Side-chain changes in a nanobody designed against a Spo0A-related protein

The target was a sporulation initiation factor Spo0A C-terminal domain-containing protein from Bacillota, possibly one domain of it: MKKRKNNKDLFDAIGKENGVTAEEVRREIEKAIMEARNNPDPEKQAEFKKYFGDGIPTPEEFIHTLAKELKKDQ

The starting binder was a 124-residue nanobody, numbered sequentially along its chain: QVQLQESGGGLVQAGGSLRLSCAASGRTSSLIGMGWFRQAPGKEREFVAAVVAGNVLTYYADSVKGRFTISRDNAKNTVFLQMNSLKPEDTAVYYCAGTDSLGGALNPEKYAYWGKGTQVTVSS

Modelled complex:
Amino acid sequence: MKKRKNNKDLFDAIGKENGVTAEEVRREIEKAIMEARNNPDPEKQAEFKKYFGDGIPTPEEFIHTLAKELKKDQ
Amino acid sequence: QVQLQESGGGLVQAGGSLRLSCAASGRTSSLIGMGWFRQAPGKEREFVAAVVAGNVLTYYADSVKGRFTISRDNAKNTVFLQMNSLKPEDTAVYYCAGTDSLGGALNPEKYAYWGKGTQVTVSS
């Protein structure tokens, strides 16, 4: 319940900024996750496993991790 | 495997605006992020702006915050850089770049794909 409430606010905000629904935002993130997981480059597969292990992250986990790692490089 | 082509550069007076476009083609499904870098004569290439995970995450160099806006049309794999309030120090060749790395969007070494660049010249 709390997780779903917070995620709705985030994806609603992103959707409003981009002129799309929160559901469209979620679908685009899910597509990005699968594209990253299925990258044929072994180095990129290892990078994915480093951050997310053997599972598939939720859209929320994916975005949180990317935002955190990108700020480290600043 | 991915080709990037910039357009929209040119000559503009200080205070003016330009909109750069970058079309990605080829195996674009691998691009987690796209960005803009610039290089003025005699200087190193510097980060300008990046968008990661579609339009979800955006980053800007401090020198362009509030003046430049990056966006990405995921359906067409095109990224845009709207440049407002241009200054002579914005004069540079602007490069579009693409990455399939999950980190390092501010670091040019993490970008595997580069356009040829487009010249932006801001006159006083």

The site was mostly helical, with nonpolar residues such as I14, I29, F48, I63, L66 and L70 alongside the charged E28, E35, K44, E47 and D73. The nanobody engaged it chiefly through CDR2 and CDR3. All structures and binding effects described here came from computation, not experiment. Each round applied one or more swaps to the template, the best design so far, and was judged against it.

The first round, L102Q in CDR3, was predicted to weaken binding. The leucine had nestled against the target's E47, F48, Y51, F62 and L66, with a backbone hydrogen bond to E47. The glutamine variant could not be placed reliably, but a polar amide was probably ill suited to such aromatic, nonpolar surroundings.

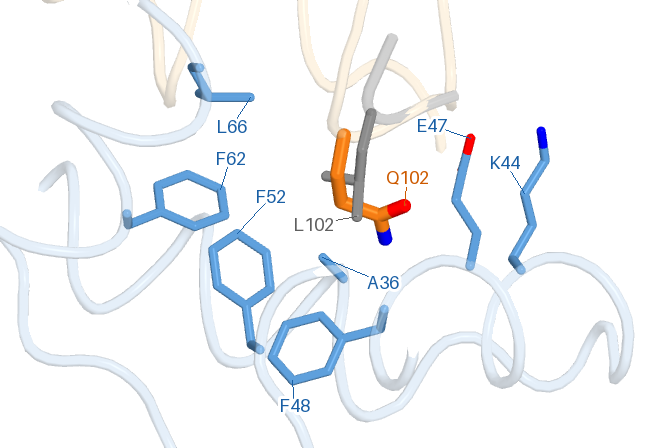
L102Q near target E47, F48, F62 and L66, with the old side chain gray, the new one orange and target residues blue. Dashes in these pictures mark polar contacts in a single prediction; the text goes by what most predictions agree on, which may be fewer bonds.

Y59I, in CDR2, left predicted binding about the same. Isoleucine kept the tyrosine's contact with target L70 and added Q74, while nearby contacts were reshuffled. The aromatic ring thus appeared dispensable.

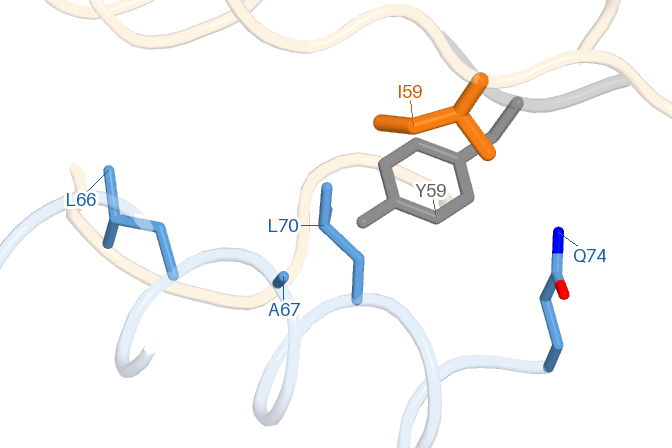
Y59I near target L70 and Q74.

D100Y, in CDR3, was predicted to weaken binding. The aspartate had formed a hydrogen bond with target N39 and a salt bridge with K44. No dependable arrangement emerged for the tyrosine variant, whose neutral side chain could not have replaced the charge pairing.

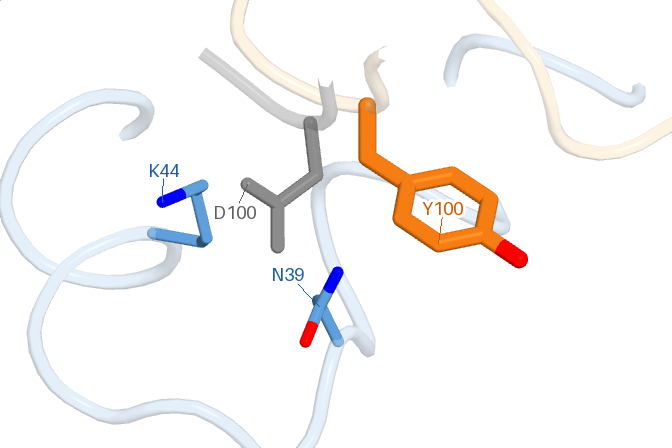
D100Y near target N39 and K44.

The next swap, G54R in CDR2, was predicted to strengthen binding. Glycine had made no lasting contact, whereas arginine lay along the target's E28, K31 and A32 and formed salt bridges with E28 and E35. Pairing with these glutamates apparently outweighed the nearby positive charge of K31. This design became the template.

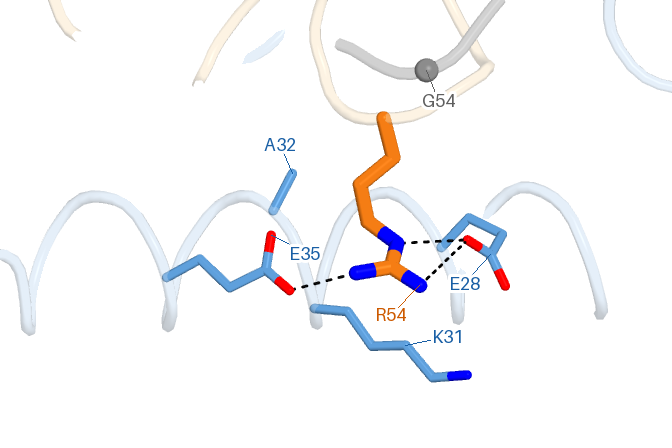
G54R near target E28, K31, A32 and E35.

Repeated on the new template, D100Y was again predicted to weaken binding. The tyrosine still leaned on target K44, but the salt bridge was gone. Although the swap also removed an acid from beside the target's D41, the attraction to K44 seemed to matter more.

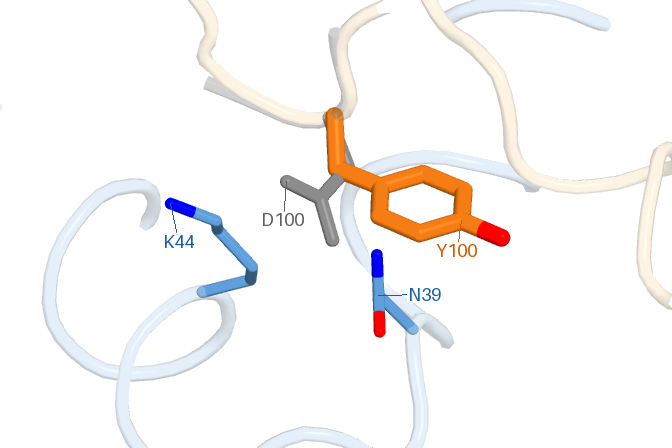
D100Y near target N39 and K44.

For R54G+Y59F, the prediction was much weaker binding. The pair removed the arginine that bridged to target E28 and E35, along with the hydroxyl of the tyrosine beside L70, and the complex could not be modelled with confidence. Losing the salt bridges plausibly contributed, although the phenylalanine may also have done harm.

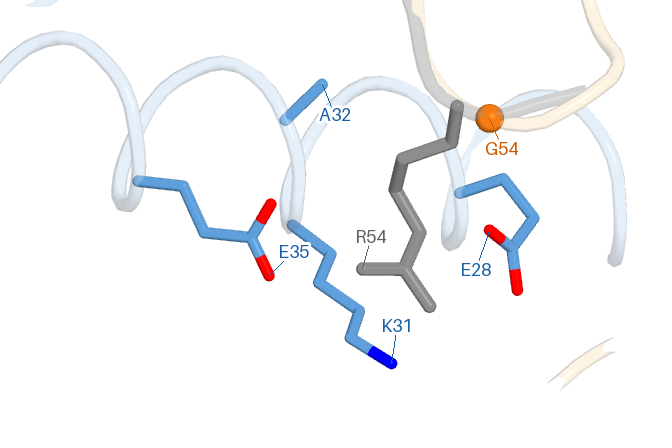
R54G near target E28, K31, A32 and E35.

V56Y+G104R was predicted to weaken binding. In CDR2, tyrosine retained the valine's contacts with target I14 and I29 and added N18 and V25. In CDR3, arginine kept the backbone hydrogen bond to target D73 and added a salt bridge. However, the binder's R54 stopped resting against E28 and K31. The bulkier ring may have displaced it, or the CDR3 loop may have needed glycine's flexibility, but the two swaps were not separated.

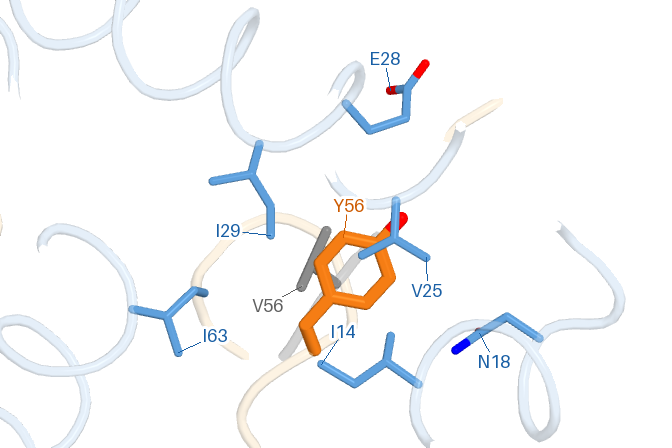
V56Y near target I14, N18, V25 and I29.

Weaker binding was also predicted for L57D in CDR2. Leucine had sat against target I63, which the shorter aspartate only grazed. A carboxylate is costly to bury beside nonpolar residues, and this probably outweighed small gains elsewhere, including a backbone hydrogen bond from binder V56 to target N18.

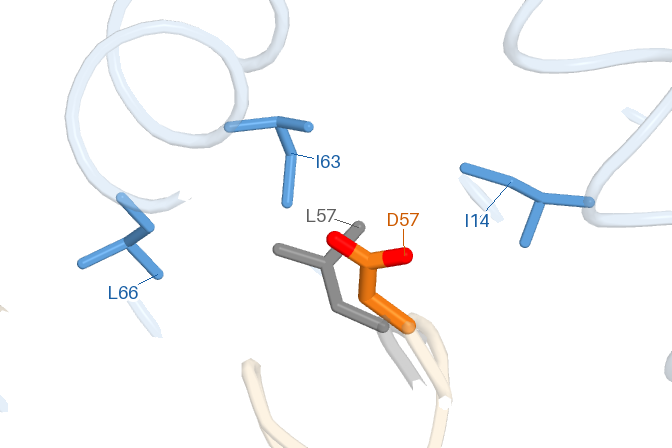
L57D near target I14, I63 and L66.

The combination R27K+Y59F was predicted to weaken binding. In CDR1, lysine lost the arginine's contact with target P40, while phenylalanine stayed against L70 as the tyrosine had. The contacts did not establish which swap was responsible.

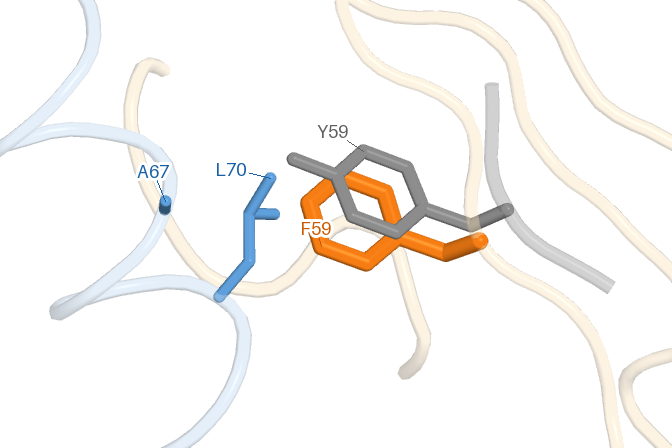
Y59F near target A67 and L70.

R27H made no appreciable difference to predicted binding. Histidine also gave up the contact with target P40, suggesting that this contact contributed little.

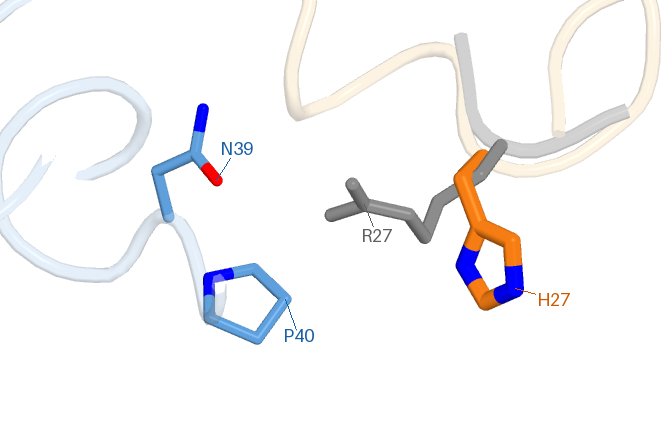
R27H near target N39 and P40.

With N107Q in CDR3, predicted binding was essentially unchanged. Asparagine had only brushed target D73, and the longer glutamine settled against it, while binder R27 lost touch with P40. Bringing a neutral amide closer to the acid offered no evident benefit.

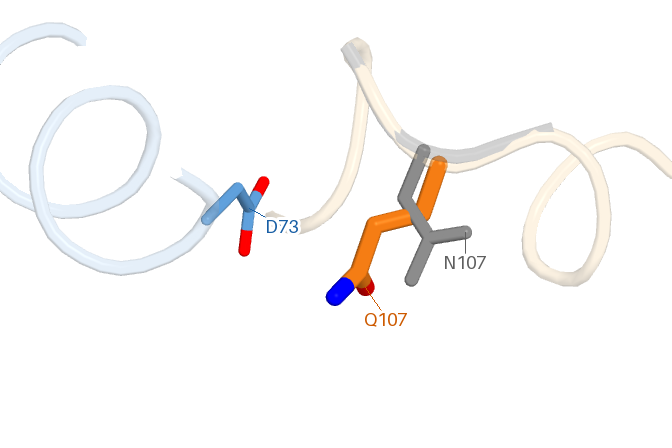
N107Q near target D73.

N55A+L57M, both in CDR2, likewise left predicted binding about level. The asparagine had skimmed target N18 and E28, and alanine skimmed only N18. Methionine kept the leucine's contact with I63 and extended to L66 and A67. Another nonpolar residue therefore seemed acceptable at position 57, though opposing effects of the two swaps could have cancelled.

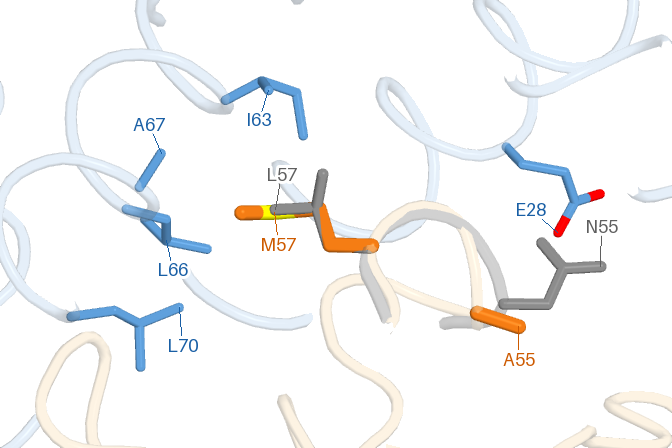
L57M and N55A near target E28, I63, L66 and A67.

Y59P+N107R was predicted to strengthen binding. Proline preserved the contact with target L70, and arginine turned a glancing approach to D73 into a salt bridge. Binder L57 gained contacts with L66, A67 and L70, while R54 lost its bridge to E35 and moved away from K31. Since glutamine had reached D73 without benefit, the positive charge was a plausible cause, but so was the closer fit of CDR2, and neither swap was tested alone. Both were carried into the new template.

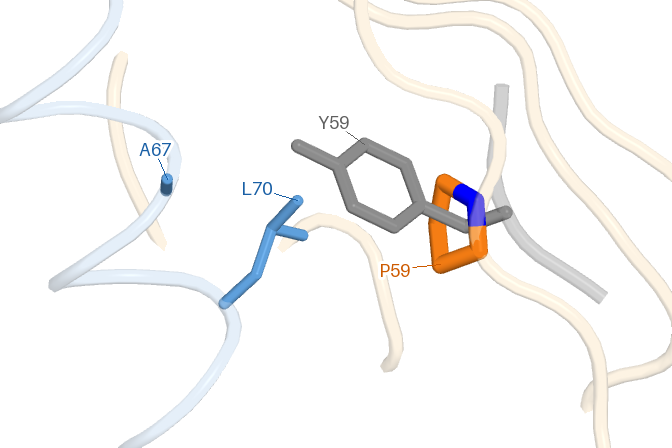
Y59P near target A67 and L70.

S29T, in CDR1, had little effect on predicted binding. Threonine remained against target E35 but lost the serine's hydrogen bond, and binder R54 drew away from A32. Neither interaction appeared essential.

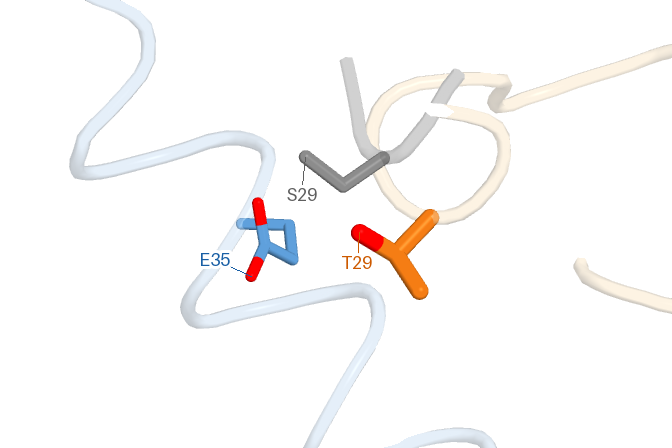
S29T near target E35.

Predicted binding also held steady with R27M. Methionine did not maintain the contact with target P40, while binder I32 gained contacts with F62 and L66, and R54 with K31. Position 27 seemed not to need a positive charge.

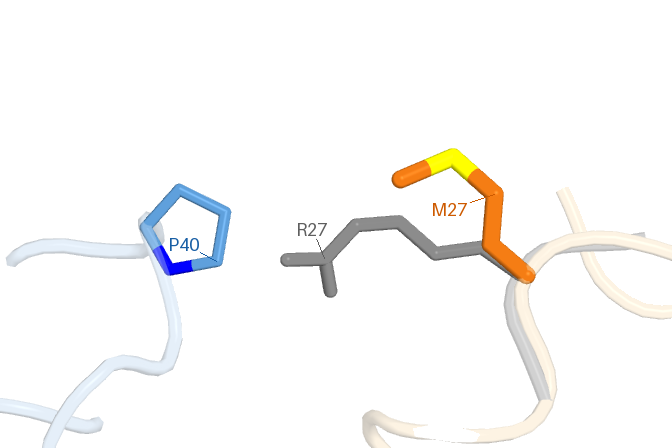
R27M near target P40.

N55F was predicted to strengthen binding. Where asparagine had hardly reached target N18, the phenyl ring lay against I14, N18, V25 and E28. It probably covered nonpolar surface that the small amide had left exposed. The swap was kept in the template.

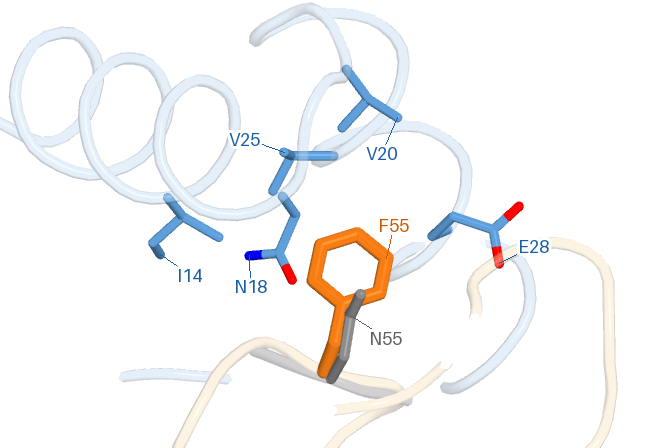
N55F near target I14, N18, V25 and E28.

R27K on its own left predicted binding much as it was, and neither arginine nor lysine held a contact with the target in this template. This pointed to Y59F as the likelier liability in the earlier R27K+Y59F pair, although the template had since changed and the contacts gave no reason for such a penalty.

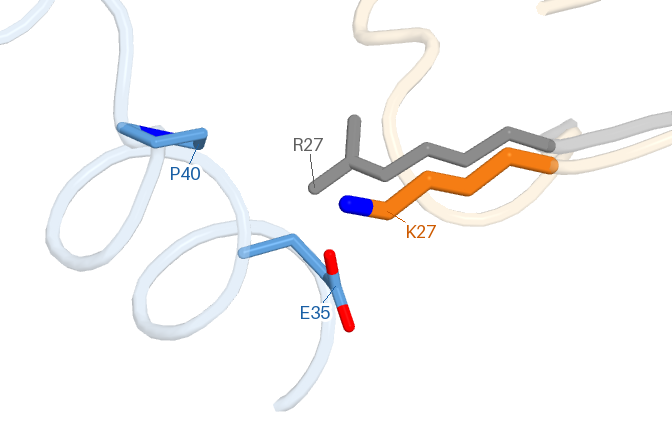
R27K near target E35 and P40.

The best design overall carried G54R+N55F+Y59P+N107R. Its interface was modelled with confidence, and it was predicted to bind much more strongly than the starting nanobody.

Its sequence was: QVQLQESGGGLVQAGGSLRLSCAASGRTSSLIGMGWFRQAPGKEREFVAAVVARFVLTPYADSVKGRFTISRDNAKNTVFLQMNSLKPEDTAVYYCAGTDSLGGALRPEKYAYWGKGTQVTVSS

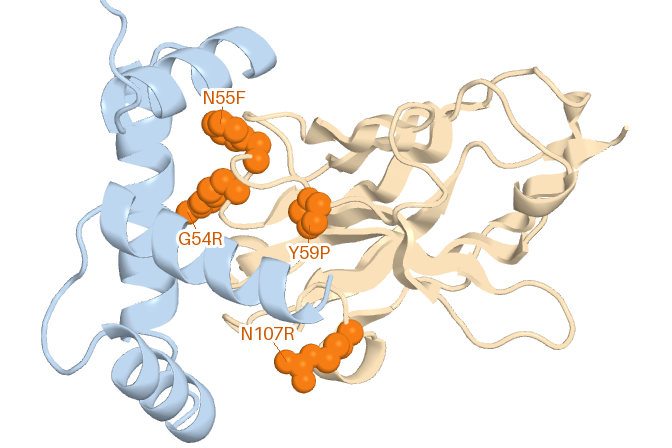
The final complex, with the target pale blue, the binder pale orange and side chains that differ from the start as orange spheres.

Taken together, the predictions favored nonpolar side chains across the hydrophobic part of the site. Binder L102 lay among the target's F48, Y51, F62 and L66, while in CDR2 F55 covered I14 and V25, V56 met I14, I29 and I63, and L57 spanned I63, L66, A67 and L70. Position 59, beside L70, accepted isoleucine or, together with R107, proline. Around this core, the predictions favored complementary charges: an acid at binder position 100 for target K44, arginine at 54 for E28 and, less certainly, arginine at 107 for D73. CDR1 positions 27 and 29 appeared to matter little.

The predictions argued against a polar residue at 102, an acid at 57 and loss of the charge at 100 or 54. Phenylalanine at 59 and the pairing of tyrosine at 56 with arginine at 104 were also disfavored, although none of these three swaps was isolated. Extra contacts alone did not ensure stronger predicted binding, and the clearest gains came where a residue that had made little or no contact was replaced by one matching the neighboring target surface.